The target is a MarR family transcriptional regulator from Streptomycetaceae.

Target sequence: MPTAEPTPPLPPTSAEAPLNADEAPLLPDDAPLNTVDALVQLSFLVQGVLTATGAAHDLSVIQLRLLGVLRDRQAGMLELGRHLGLDKSSMTGLVGRAEKRGLVRRSPSPHDGRAVLVSLTEEGRRLAEEGAEEITRRLTQATAHLGAEGRAELTRLVGTVLRRVGG

Starting nanobody sequence: EVQLVESGGGVVQPGGSLRLSCAASGFTFKHHIMSWVRQAPGKGPEWVSSIGGRSGRTMYADSVKGRFTISRDNSKNTLYLQMNSLRPEDTALYYCAKDQLFTIDPYRSSQGTLVTVSS

Every structure and binding outcome described here was computed rather than measured.

## Trial 1: position 53

The first edit was G to A at position 53 of the binder, numbered sequentially along its chain. This binder was predicted to bind about as strongly as the reference, meaning the best design so far, here the starting nanobody. G53 had only grazed target E133, whereas alanine rested against target E129. The small contact brought no clear benefit, and the edit was not kept.

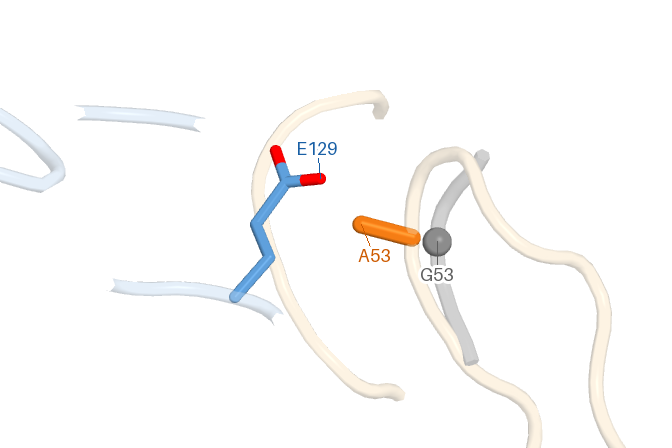
G to A at position 53 beside target E129, with the old side chain in gray, the new in orange and the target in blue. Throughout, dashed lines are the polar contacts of just the one model drawn; only those that persist from model to model count as bonds in the text.

## Trial 2: positions 32 and 98

After H to K at position 32 and K to Y at position 98, the predicted affinity was lower. Binder H32 had leaned on target R71 and hydrogen-bonded to target D72. Lysine formed a salt bridge with D72 but brought a positive charge close to R71, while tyrosine gave up binder K98's salt bridge to D72. Either change could have been costly, and neither was kept.

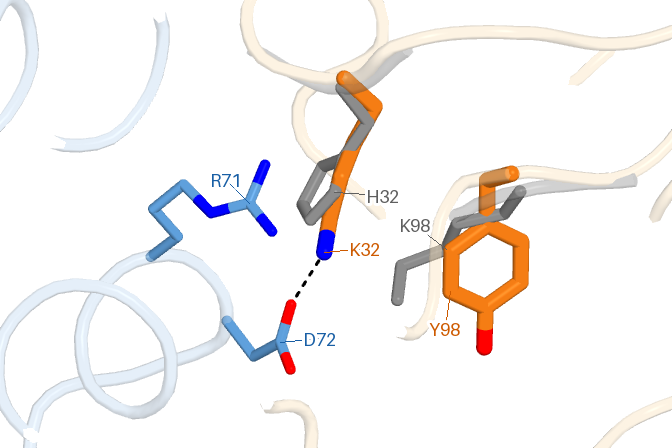
H to K at position 32 and K to Y at position 98, with target R71 and D72.

## Trial 3: positions 33 and 55

With I to Y at position 33 and S to H at position 55, the modelled affinity sank below that of the reference. Binder I33 had sat against target A132 and E133; the larger tyrosine met E133 and T136. Histidine lost binder S55's hydrogen bond to target E133. The pose shifted, and the salt bridges from binder R57 to target E133 and binder K98 to target D72 broke. Added bulk may have displaced the binder, and both edits were dropped.

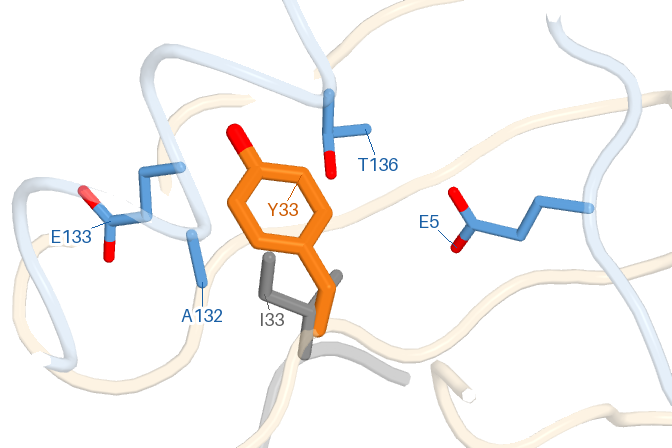
I to Y at position 33, with target A132, E133 and T136.

## Trial 4: positions 33 and 54

This trial evaluated I to P at position 33 and R to Y at position 54. The binder was predicted to bind more weakly than the reference. Proline lost the packing on target A132 and E133, only brushing R71 and E129. Tyrosine traded a salt bridge with target E122 for packing on R126 and E129, plus a backbone hydrogen bond to the latter. The new contacts apparently did not repay the losses, and the reference stood.

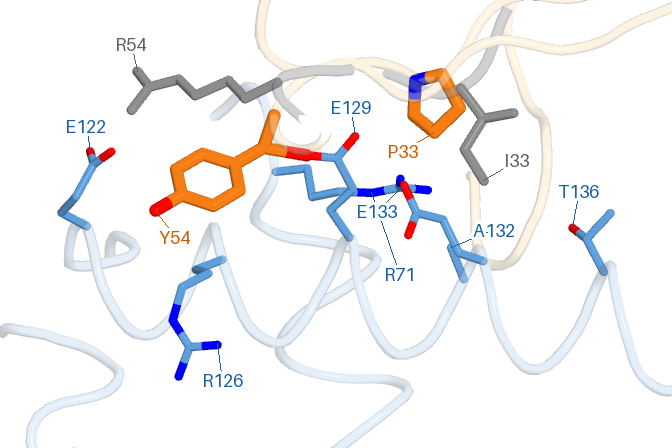
I to P at position 33 and R to Y at position 54, with target residues including E122, R126, E129, A132 and E133.

## Trial 5: position 52

After G to R at position 52, the computed affinity was far lower. The binder's glycine had lain just within reach of target E133, but the variant could not be placed reliably, so its contacts offered no explanation. Arginine may have been hard to accommodate where there had been no side chain. The edit was discarded.

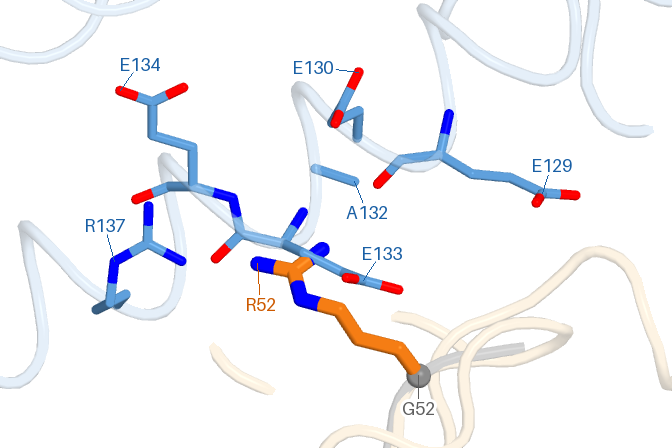
G to R at position 52, laid onto the earlier design's pose, with target residues including E129, E133 and R137.

## Trial 6: position 54

With R to H at position 54, the predicted affinity stayed roughly level with the reference. The salt bridge to target E122 disappeared, as did binder H31's hydrogen bond to target R125, while the backbone of binder H54 bonded to target E129. The E122 bridge thus seemed replaceable in this setting. The reference was unchanged.

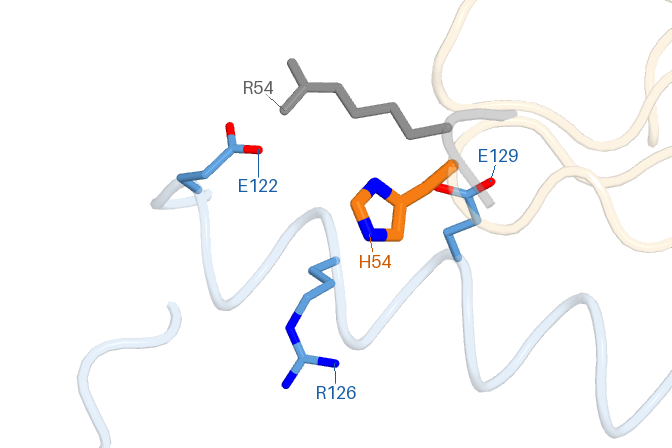
R to H at position 54, with target E122, R126 and E129.

## Trial 7: position 99

The next edit was D to F at position 99. This binder was expected to bind more weakly than the reference. Aspartate had formed a salt bridge with target R71, whereas phenylalanine lay against target T136. Binder G53 and R54 gained backbone hydrogen bonds to target E129, but the lost charge pair probably mattered more. Aspartate stayed.

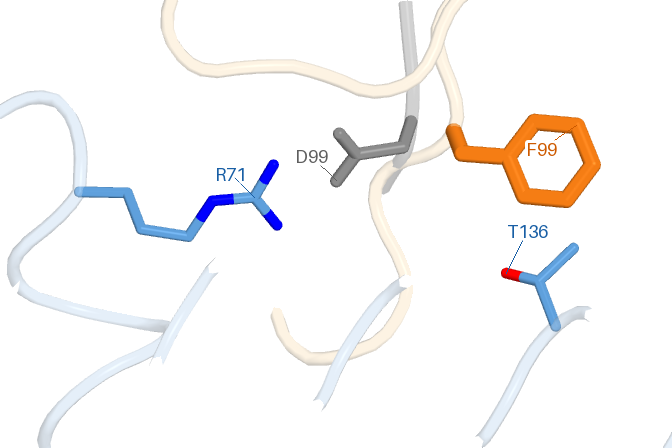
D to F at position 99, with target R71 and T136.

## Trial 8: position 101

After L to F at position 101, the modelled affinity was lower. Phenylalanine preserved leucine's contacts with target A132 and I135 and added T136, and new hydrogen bonds appeared elsewhere. The contacts did not explain the decline, though a flat ring may have suited this nonpolar patch less well than a branched chain. Leucine was retained.

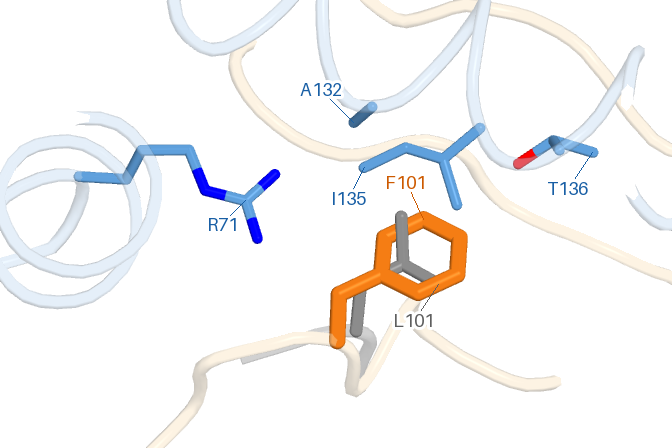
L to F at position 101, with target R71, A132, I135 and T136.

## Trial 9: positions 28 and 104

With T to N at position 28 and I to D at position 104, the predicted affinity rose above that of the reference. Binder T28 had lacked a stable partner; asparagine hydrogen-bonded to the backbone of target R71 and, through its own backbone, to target D72. Aspartate replaced isoleucine's packing on target H83 with a hydrogen bond.

Binder H31 also engaged target R71, although binder K98 lost its bridge to target D72. The richer hydrogen bonding plausibly helped, but neither edit could be credited alone. Both entered the new reference.

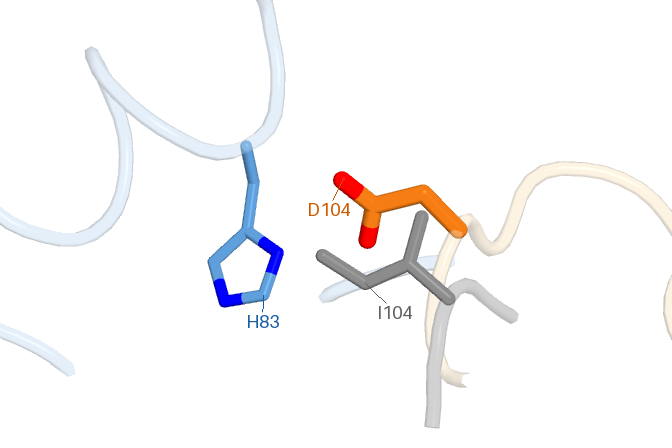
I to D at position 104, with target H83.

## Trial 10: positions 33 and 57

This trial evaluated I to E at position 33 and R to Y at position 57. The binder was predicted to bind far more weakly than the reference. No trustworthy pose emerged, leaving only the old contacts as clues. Binder I33 had packed against target A132 and E133, and binder R57 had paired with E133. Adding a negative charge near that glutamate while removing its positive partner was probably unfavorable. Both edits were dropped.

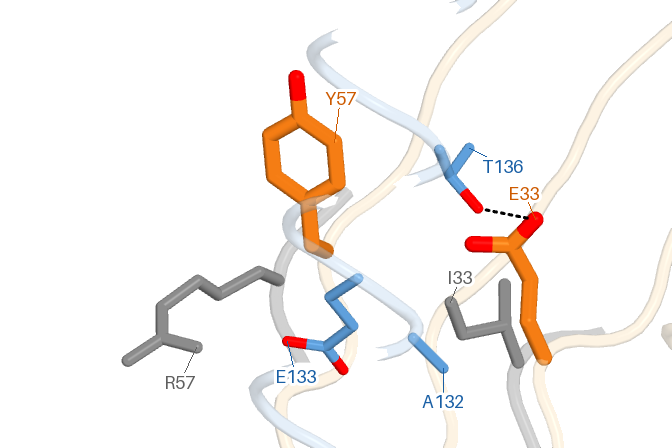
I to E at position 33 and R to Y at position 57, with target A132, E133 and T136.

## Trial 11: positions 53 and 105

After G to A at position 53 and D to E at position 105, the computed affinity was higher. Binder G53 had made a backbone hydrogen bond to target E129; alanine packed against E129 and bonded through its backbone to target E133. Binder D105 had bridged to target R73 while lying near the like-charged target D72. The longer glutamate kept the bridge without that close approach and also touched target H83.

Alanine alone had made little difference in trial 1, which suggested a role for the glutamate, although the background had since changed. Both edits were carried forward.

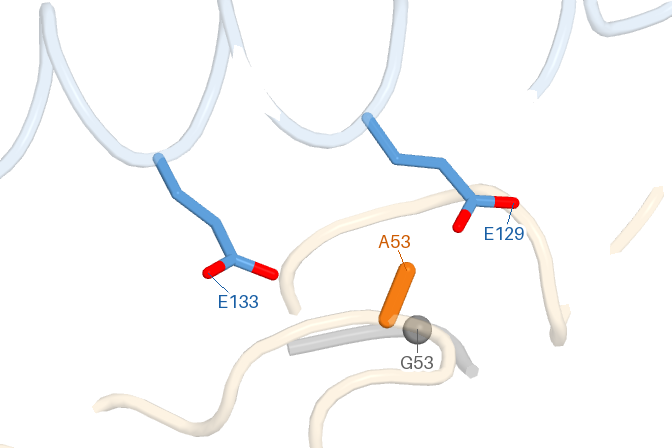
G to A at position 53, with target E129 and E133.

## Trial 12: positions 52 and 55

With G to R at position 52 and S to K at position 55, the expected affinity fell below that of the reference. Arginine formed a salt bridge with target E133, which glycine had scarcely reached. However, lysine lost serine's hydrogen bond to E133 and found no lasting partner, and binder M59 left target T140. Long, positive side chains may have crowded this loop despite the acidic surface opposite. Neither was kept.

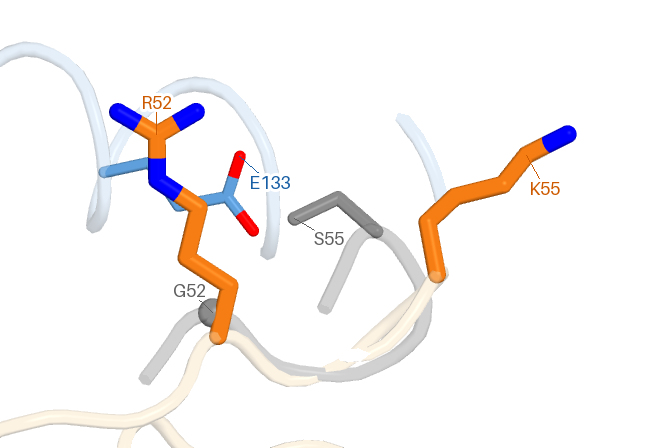
G to R at position 52 and S to K at position 55, with target E133.

## Trial 13: position 54

Here R to Y at position 54 was evaluated alone. This binder was predicted to bind far more weakly than the reference. By now, binder R54 formed salt bridges with both target E122 and E129, whereas tyrosine offered only packing on target R126 and E129. Binder H32 also lost its packing on target R71, and binder M59 on target T140. Since histidine had been tolerated earlier, the penalty may have reflected tyrosine's bulk or arginine's larger role in this reference. Arginine stayed.

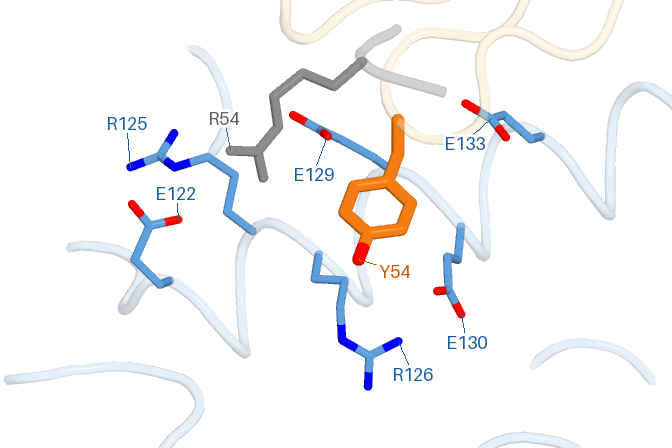
R to Y at position 54, with target residues including E122, R126 and E129.

## Trial 14: positions 28 and 54

After N to P at position 28 and R to S at position 54, the predicted affinity was lower. Proline, which cannot donate hydrogen bonds, lost asparagine's bonds to target R71 and D72 and simply rested on D72. Serine replaced arginine's salt bridges with a hydrogen bond to target E129. Binder H31 and H32 lost contacts too. Either edit could have been responsible, and both were discarded.

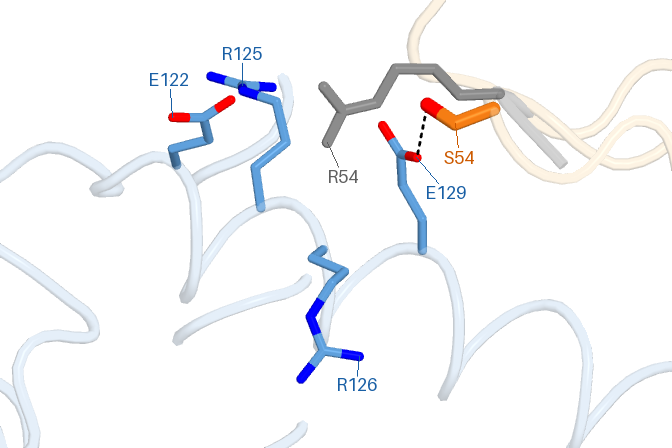
R to S at position 54, with target E122, R125, R126 and E129.

## Trial 15: position 99

With D to S at position 99, the modelled affinity dropped below that of the reference. Serine lost the salt bridge to target R71 and made no consistent contact, while binder F102 came away from target A132. A large and a small neutral replacement had now both fared worse, suggesting that the negative charge mattered. Aspartate was retained.

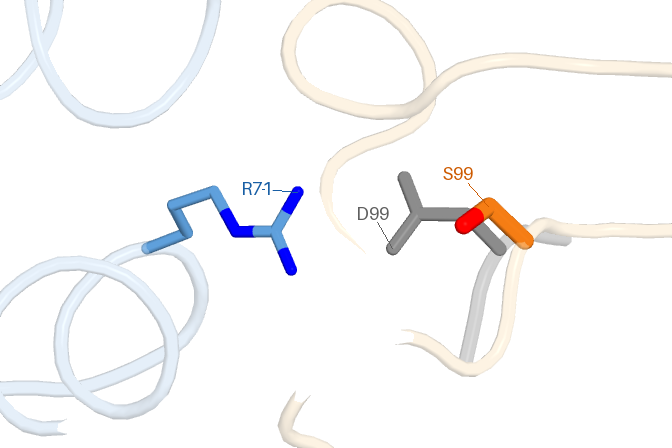
D to S at position 99, with target R71.

## Trial 16: position 33

This trial evaluated I to L at position 33. The binder was predicted to bind more strongly than the reference. Leucine kept isoleucine's packing on target A132 and E133 and extended it to T136. Binder F102 gained a backbone hydrogen bond to target R65, although binder M59 lost touch with target T140. Branching farther from the backbone perhaps let leucine reach T136 without giving up A132, as tyrosine had done. The edit was kept.

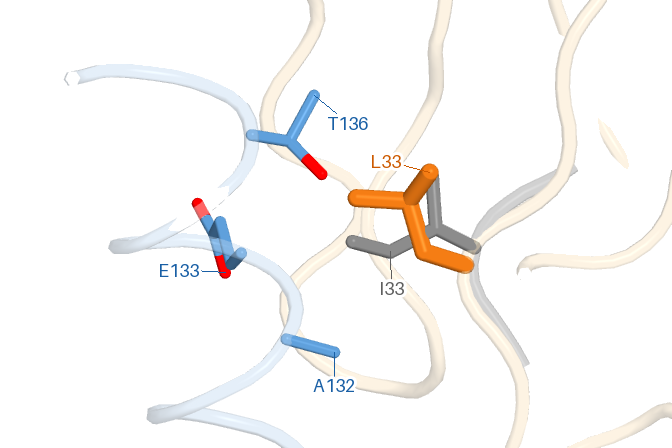
I to L at position 33, with target A132, E133 and T136.

## The final design and what the predictions favored

The best design came from trial 16 and was predicted to bind far more strongly than the starting nanobody, with a confidently modelled interface. It carried T to N at position 28, I to L at position 33, G to A at position 53, I to D at position 104 and D to E at position 105.

Final sequence: EVQLVESGGGVVQPGGSLRLSCAASGFNFKHHLMSWVRQAPGKGPEWVSSIGARSGRTMYADSVKGRFTISRDNSKNTLYLQMNSLRPEDTALYYCAKDQLFTDEPYRSSQGTLVTVSS

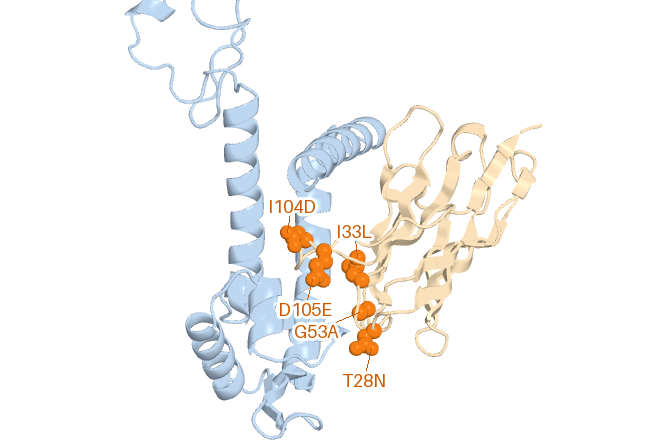
The final complex, with the target in pale blue, the binder in pale orange and the side chains that differ from the start as orange spheres.

Around target R71, D72 and R73, the predictions favored hydrogen-bonding residues at binder positions 28, 31 and 32 and acidic ones at 99 and 105. Opposite target E122, E129 and E133, they favored a binder with arginines at 54 and 57 among small residues at 52, 53 and 55. Nonpolar packing came from binder L33 and L101 around target A132, and from binder F102, which reached across to target L64, R65 and G68. Several of these preferences rested on paired edits, and positions 31 and 102 were never varied.

The predictions argued against removing the charge at binder position 99, or placing arginine at 52, tyrosine at 54 or phenylalanine at 101. Tyrosine, proline and glutamate at 33 also fared poorly, though each came with a second edit.